The nanobody covers a largely helical surface of an archaeal winged helix-turn-helix protein, where hydrophobic side chains lie among acidic ones. Every structure here, and every gain, loss or tie in binding, is a computational estimate rather than a measurement.

Target: MPIRKNTLGKDLEVALQVFDSRKKGEEVYFSKLVKILDGRISRNRISQALDRLFDDGILTAEFKKINNKWARVYTVAGEAEVLLEDIYNQVSKD

Starting nanobody: QVQLVESGGGLVQAGGSLRLSCGASGTGFNIYFTGWYRQASGKQRELVASIFSSGSTFYADSVKGRFTISRDNAKNTVYLQMNSLKPEDTAVYYCKAAIRRGKPSSLYWGQGTQVTVSS

A model of the two together, with the target as the first chain:
């Protein structure tokens, strides 16, 4: 069993979801990710993935007012965007 | 200025192995992820494998189980161990790294190293 694949599974899926949603012009915050990934990645695992991705510099975050509430909005760090786009294109192939 | 240097390419028979290295010159920076790409003649460049600073990795389906990416933090070097090589793996291999020296970070490419797998 390749050890490397297990270390990126859920984190990679969360990162790609942030990338995909931002590519579509959508704001990405925690509760939205929980809703989008319902049935695939648990709330707790999403929170852990976001923390690791932020600590690694893959994601950045800022506070914005969404629907009259303050939310932490995630985006892909500029330099990480190129790498995630490459991965995204690979996994989108048939 | 940081420079990336690939090494380890060459000619090898099918079924053989090669280990590519991507070293970053200089000090005072942090590499937080590195990707290996390859480009065969007449084809588009494709991502082969990547490694984040946390040790998390990604592999293209065409190389899973045969290639292993790893990082030596002390040497600021990323390796691509290529086993069970096939003629289809013949390409120029490039490394690309995101390097943080503060904010913002920058992307750097190496110049490439040729890998040729004979049948």
């Amino acid at each position: 069993m390749p050890i490397r694949k297990n270390t990126l599974g859920k984190d990679l899926e969360v990162a790609l979801q942030v990338f995909d949603s931002r590519k579509k012009g959508e704001e990405v915050y925690f509760s939205k990710l929980v809703k989008i990934l319902d049935g695939r990645i648990s709330r707790n695992r999403i929170s852990q993935a976001l923390d690791r991705l932020f600590d690694d510099g893959i994601l950045t975050a800022e506070f914005k007012k969404i629907n009259n509430k303050w939310a932490r909005v995630y985006t892909v760090a500029g330099e990480a965007e190129v790498l995630l786009e490459d991965i995204y294109n690979q996994v989108s192939k048939d | 200025q940081v420079q990336l240097v690939e090494s380890g390419g060459g000619l090898v028979q099918a079924g053989g192995s090669l280990r590519l290295s991507c070293g970053a010159s200089g000090t005072g920076f942090n590499i937080y992820f590195t990707g290996w790409y390859r480009q065969a003649s007449g084809k588009q460049r494709e991502l082969v494998a990547s490694i984040f600073s946390s040790g998390s990795t990604f592999y293209a389906d065409s190389v899973k189980g045969r290639f292993t990416i790893s990082r030596d933090n002390a040497k600021n070097t990323v390796y691509l161990q290529m086993n069970s090589l096939k003629p289809e793996d013949t390409a120029v291999y490039y490394c690309k790294a995101a390097i943080r020296r503060g904010k913002p970070s920058s992307l750097y490419w190496g110049q490439g190293t040729q890998v040729t797998v004979s049948s």

Numbering runs sequentially along each chain, not by an antibody scheme. Initially, binder F33, L47, F52 and F58 cover target L12, I58, L83 and I87, while binder S53 and S54 hydrogen-bond to target D56, and binder Y37 and K96 engage target D86. Each candidate changes the running best, at first the starting nanobody, and is compared with it.

Q: I'm worried S105->A might wreck binding. Should I be?

A: Yes, binding is predicted to worsen. In CDR3, S105 rests against target E79, but with alanine the complex cannot be modelled confidently. The hydroxyl may matter beside that acidic side chain.

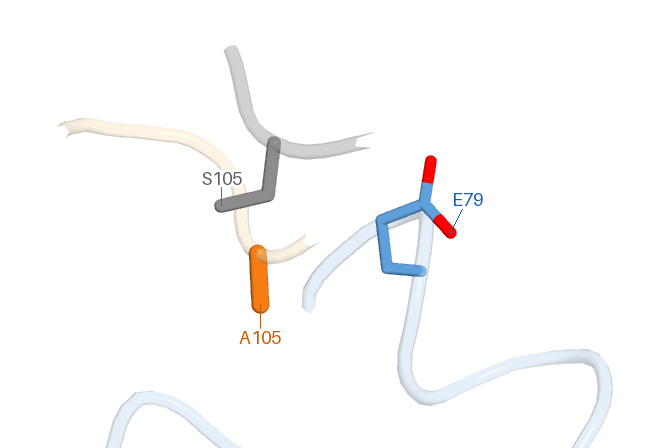
S105->A beside target E79, with the old side chain gray, the new one orange and target residues blue. These views use one predicted model apiece and draw its polar contacts as dashes; the text counts only contacts that most of the models share.

Q: Do F33->L, S56->Q and Y59->F together make a weaker binder?

A: No, predicted binding is about the same. In CDR1, L33 keeps target L83 but gives up I58, E79 and A80. In CDR2, Q56 gains hydrogen bonds to target D11 and the L12 backbone, while position 59 still has no steady contact. Gains and losses may cancel.

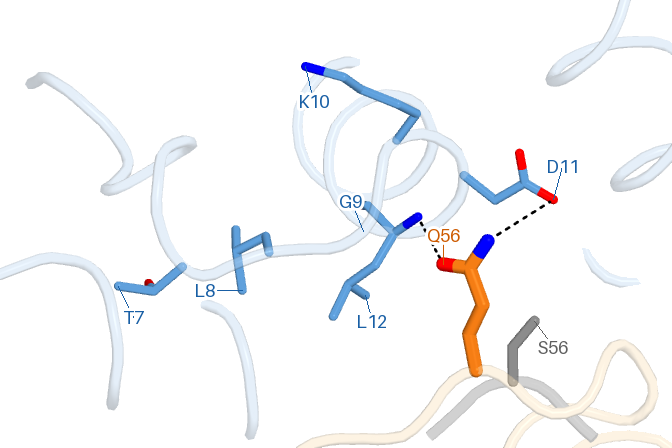
S56->Q near target G9, D11 and L12.

Q: True or false: S54->N strengthens binding.

A: False; predicted binding gets weaker. S54 in CDR2 hydrogen-bonds to target D56, and asparagine leaves the placement uncertain. Though also polar, it may be too long for this spot.

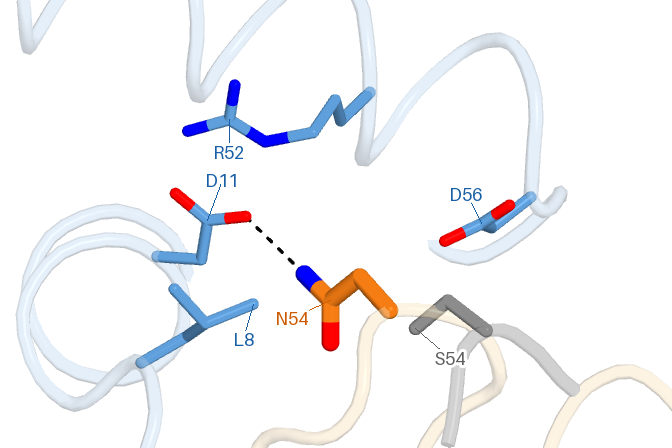
S54->N near target D11, R52 and D56.

Q: In the model, does A98->Y tighten or loosen the complex?

A: Neither, to any clear degree. A98 in CDR3 only grazes target E79, whereas tyrosine lies against E79 and A80 and hydrogen-bonds to the G57 backbone. However, the nanobody shifts, and binder Y32 loses target G57, perhaps helping to offset the gain.

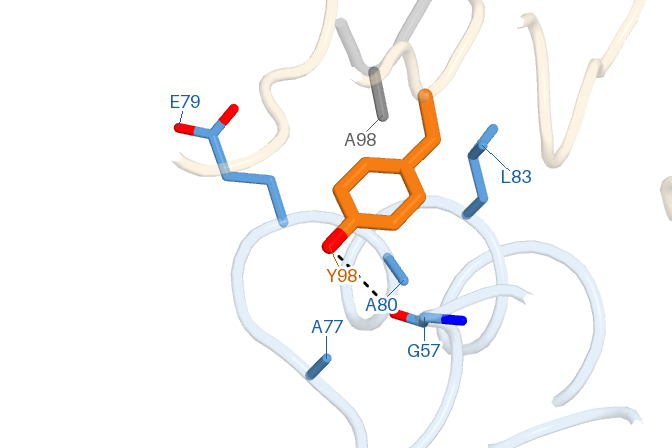
A98->Y near target G57, E79 and A80.

Q: How does N30->S affect the thermodynamic favourability of binding?

A: It is predicted to be essentially unaffected. Neither side chain at this CDR1 position makes lasting contact with the target.

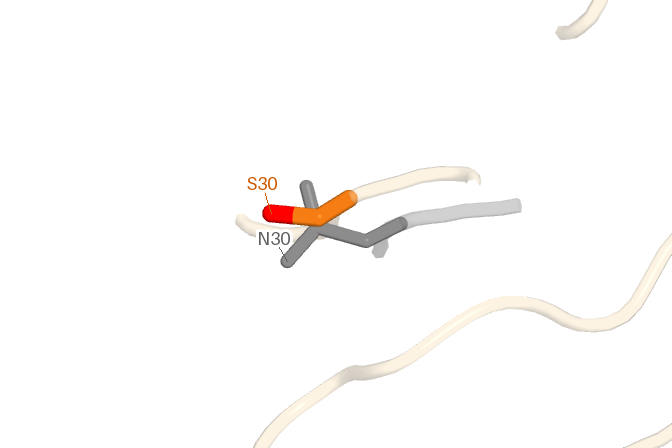
N30->S, with no target residue close enough to draw.

Q: Should I worry that F58->I might wreck binding?

A: Yes, binding is expected to worsen. F58 in CDR2 spans target L12, I87 and V91, and isoleucine yields no reliable arrangement. Hydrophobicity alone seems insufficient; bridging these residues probably takes a broad ring.

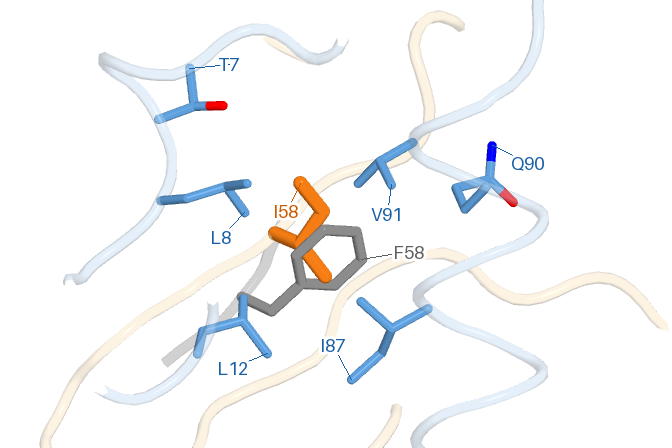
F58->I near target L12, I87 and V91.

Q: Does Y59->S make this a weaker binder?

A: No, computed binding hardly moves. Neither residue holds on to the target, so this CDR2 ring appears dispensable for binding.

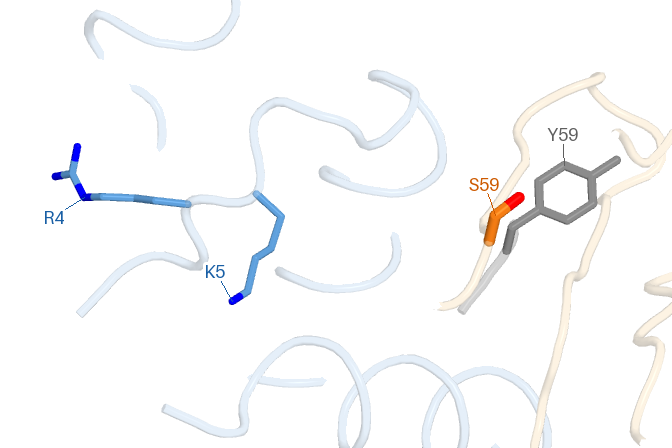
Y59->S near target R4 and K5.

Q: True or false: F33->D, S53->Y and F58->Y together strengthen binding.

A: False; modelled binding is essentially unchanged. Binder D33 retains only target L83, and Y53 forfeits the serine's hydrogen bond to target D56. In a shifted pose, Y58 keeps the old ring's partners and adds target L8 and Q90, which may compensate.

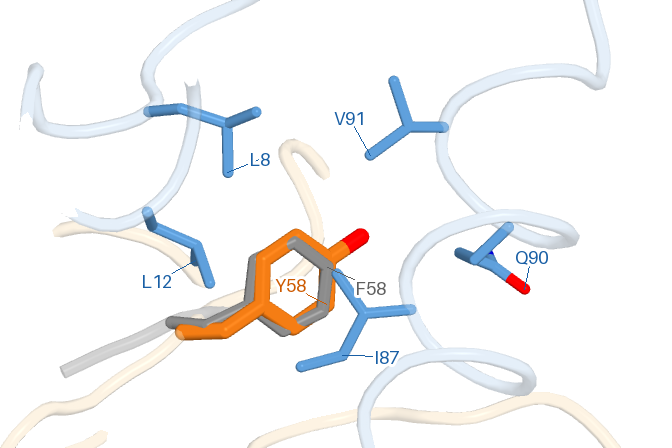
F58->Y among target L8, L12, I87, Q90 and V91.

Q: Does T57->I tighten or loosen the modelled complex?

A: Neither. Threonine in CDR2 brushes target T7 and L8, and isoleucine just brushes T7, so its extra hydrophobicity finds little to cover.

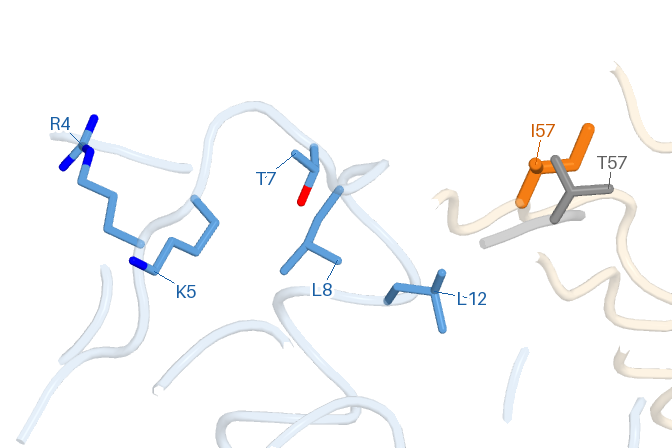
T57->I near target T7 and L8.

Q: How is the favourability of binding affected by L107->G?

A: The prediction stays about level. Glycine gives up this CDR3 leucine's contacts with target E79 and V82, suggesting that they contribute little.

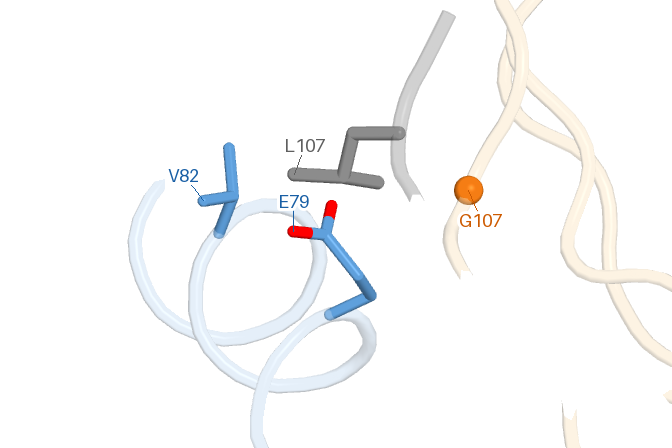
L107->G beside target E79 and V82.

Q: I'm worried about S105->N. Could it wreck binding?

A: No, it seems to leave predicted binding alone. Asparagine sits against target E79 as serine does. Unlike alanine, both can donate a hydrogen bond, which may suit that neighbour.

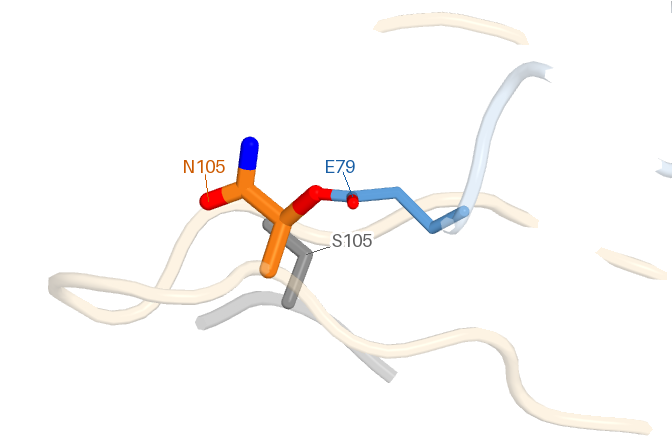
S105->N beside target E79.

Q: Does S105->Y make the nanobody a weaker binder?

A: Yes, weaker by prediction. Serine's contact with target E79 gives way to an uncertain pose. Tyrosine has a hydroxyl too, so this position apparently needs compactness as well as polarity.

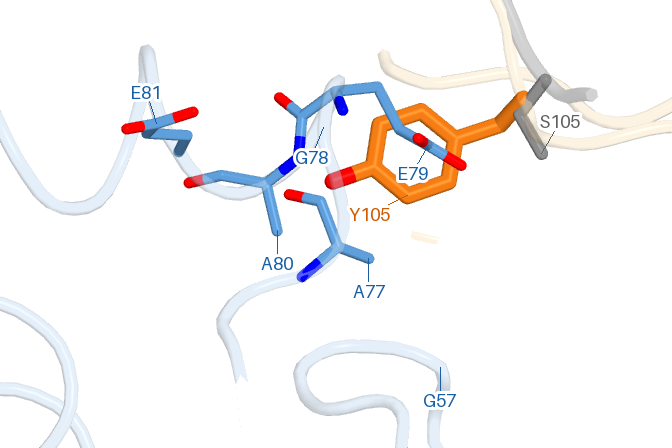
S105->Y laid onto the earlier design's pose, near target G57, E79 and A80.

Q: True or false: F33->T, S56->K and R100->P together strengthen binding.

A: False; computed binding weakens, with no dependable pose. Beforehand, F33 covers target I58, E79, A80 and L83, S56 skims target L8, and R100 in CDR3 has no steady partner. Lost packing or a proline-constrained loop could be responsible, but no change is tested alone.

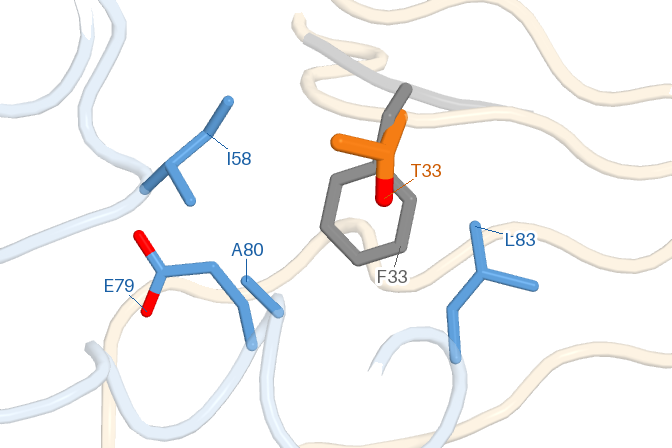
F33->T near target I58, E79, A80 and L83.

Q: In the model, do S50->T, S54->M and S105->L tighten or loosen the complex?

A: They loosen it, and its geometry becomes doubtful. The serines, the first two in CDR2, contact target L83, D56 and E79 respectively. Hydrophobic replacements beside the acids plausibly hurt, in line with earlier results at 54 and 105, though the blame cannot be divided.

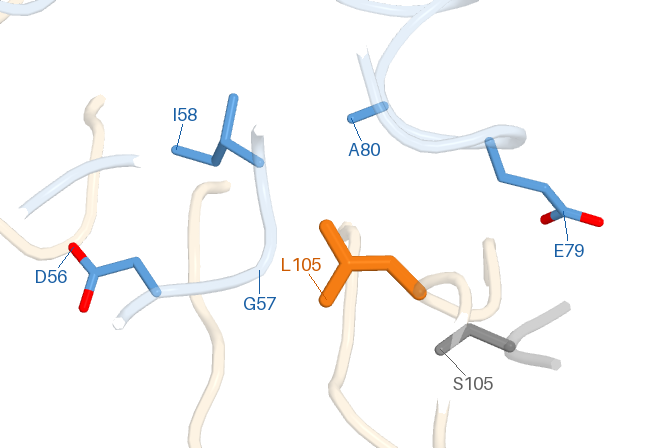
S105->L near target G57, E79 and A80.

Q: How do F33->L, T57->P and F58->Y affect the favourability of binding?

A: It goes up in the prediction, making this the running best. The nanobody shifts, and L33 keeps target I58 and L83 while trading E79 and A80 for the hydrophobic L84 and I87. P57 lightly touches target G9 and L12. Y58 adds target L8 and Q90 and hydrogen-bonds to D94, as phenylalanine cannot.

Both L33 and Y58 appear in earlier neutral candidates. Proline may help by stiffening CDR2, but the credit belongs to the combination.

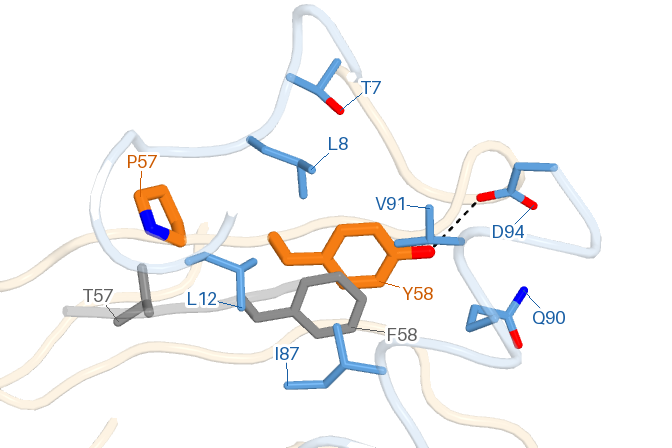
F58->Y and T57->P near target L8, L12, I87, Q90, V91 and D94.

Q: I'm worried A98->F might wreck binding. Should I be?

A: No, it is predicted to enhance binding greatly, and it joins the running best. Alanine scarcely reaches target A80 and L83, whereas phenylalanine settles against G57, I58, E79 and A80, apparently filling vacant space. Binder R100 also gains a hydrogen bond to the target D56 backbone.

Tyrosine here is neutral in the starting nanobody, so either its hydroxyl or the different surroundings could explain the contrast.

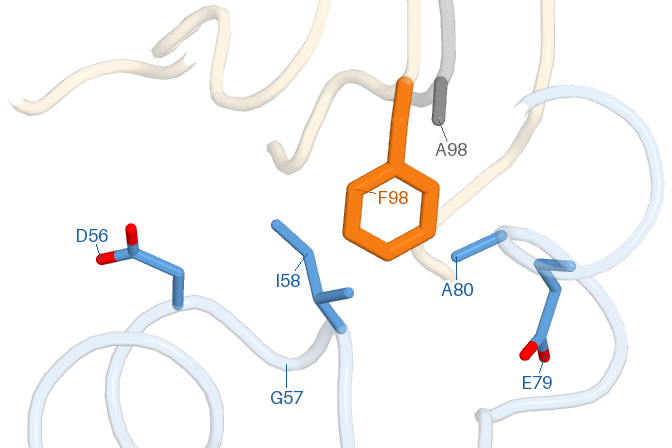
A98->F against target G57, I58, E79 and A80.

Q: Does F52->L make this a weaker binder?

A: No, a far stronger one in the model, and the change is carried forward. Leucine in CDR2 keeps target D11, L12, L53 and I58 and loses A15, while binder S56 gains a hydrogen bond to the target G9 backbone. The smaller side chain may let the loop seat better, though the contacts do not fully explain so large a gain.

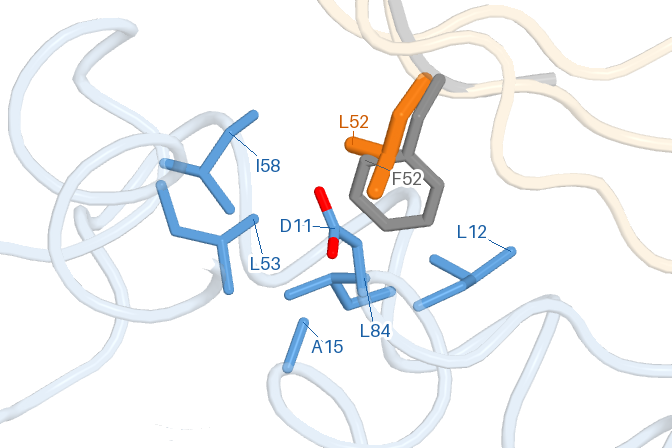
F52->L among target D11, L12, A15, L53 and I58.

Q: True or false: L33->M, P57->Y and K96->F together strengthen binding.

A: False; predicted binding gets much weaker. M33 keeps target L83 but loses I58 and L84. Y57 preserves proline's backbone hydrogen bond with target G9 and adds contact with T7. In CDR3, F96 touches target L83 but sacrifices lysine's salt bridge to D86. The lost charge pair and thinner packing are likely causes, though neither is isolated.

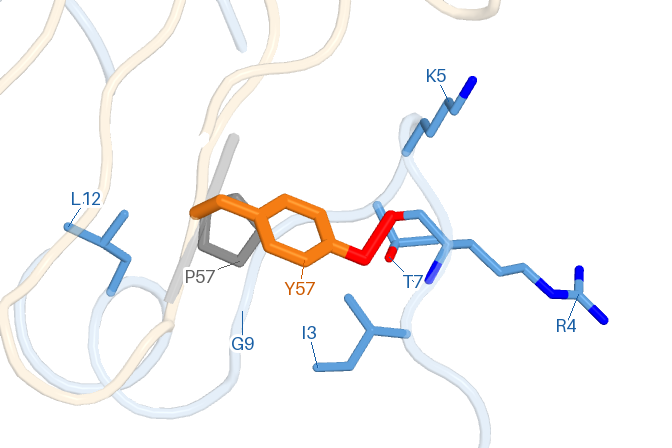
P57->Y near target T7, G9 and L12.

The overall best carries F33->L, F52->L, T57->P, F58->Y and A98->F. It is predicted to bind far better than the start, with a confidently modelled interface.

Final nanobody: QVQLVESGGGLVQAGGSLRLSCGASGTGFNIYLTGWYRQASGKQRELVASILSSGSPYYADSVKGRFTISRDNAKNTVYLQMNSLKPEDTAVYYCKAFIRRGKPSSLYWGQGTQVTVSS

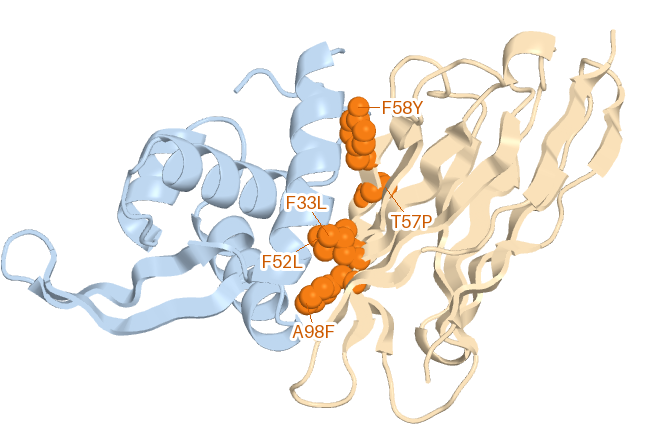
The whole final complex, with the target pale blue, the binder pale orange and side chains that differ from the start as orange spheres.

The predictions favor well-fitted hydrophobic side chains at the centre. Binder F98 covers target G57, I58 and A80, and binder L52 meets target L12, L53 and I58; these changes have the clearest individual support. Binder L33 lies over target I58, L83 and L84, while an aromatic ring at 58 spans target L8, I87 and V91, with tyrosine also bonding to D94. Binder P57, adopted alongside L33 and Y58, bonds to target G9 through its backbone.

Around this core, the predictions favor polar partners for the target's acids: serine at binder 54 near target D11 and D56, serine or asparagine at 105 beside target E79, and probably the retained Y37 and K96 at target D86. They disfavor isoleucine at 58, asparagine at 54, alanine or tyrosine at 105 and, less certainly, removing the charge at 96. The changes tried at binder 30, 59 and 107 make little predicted difference.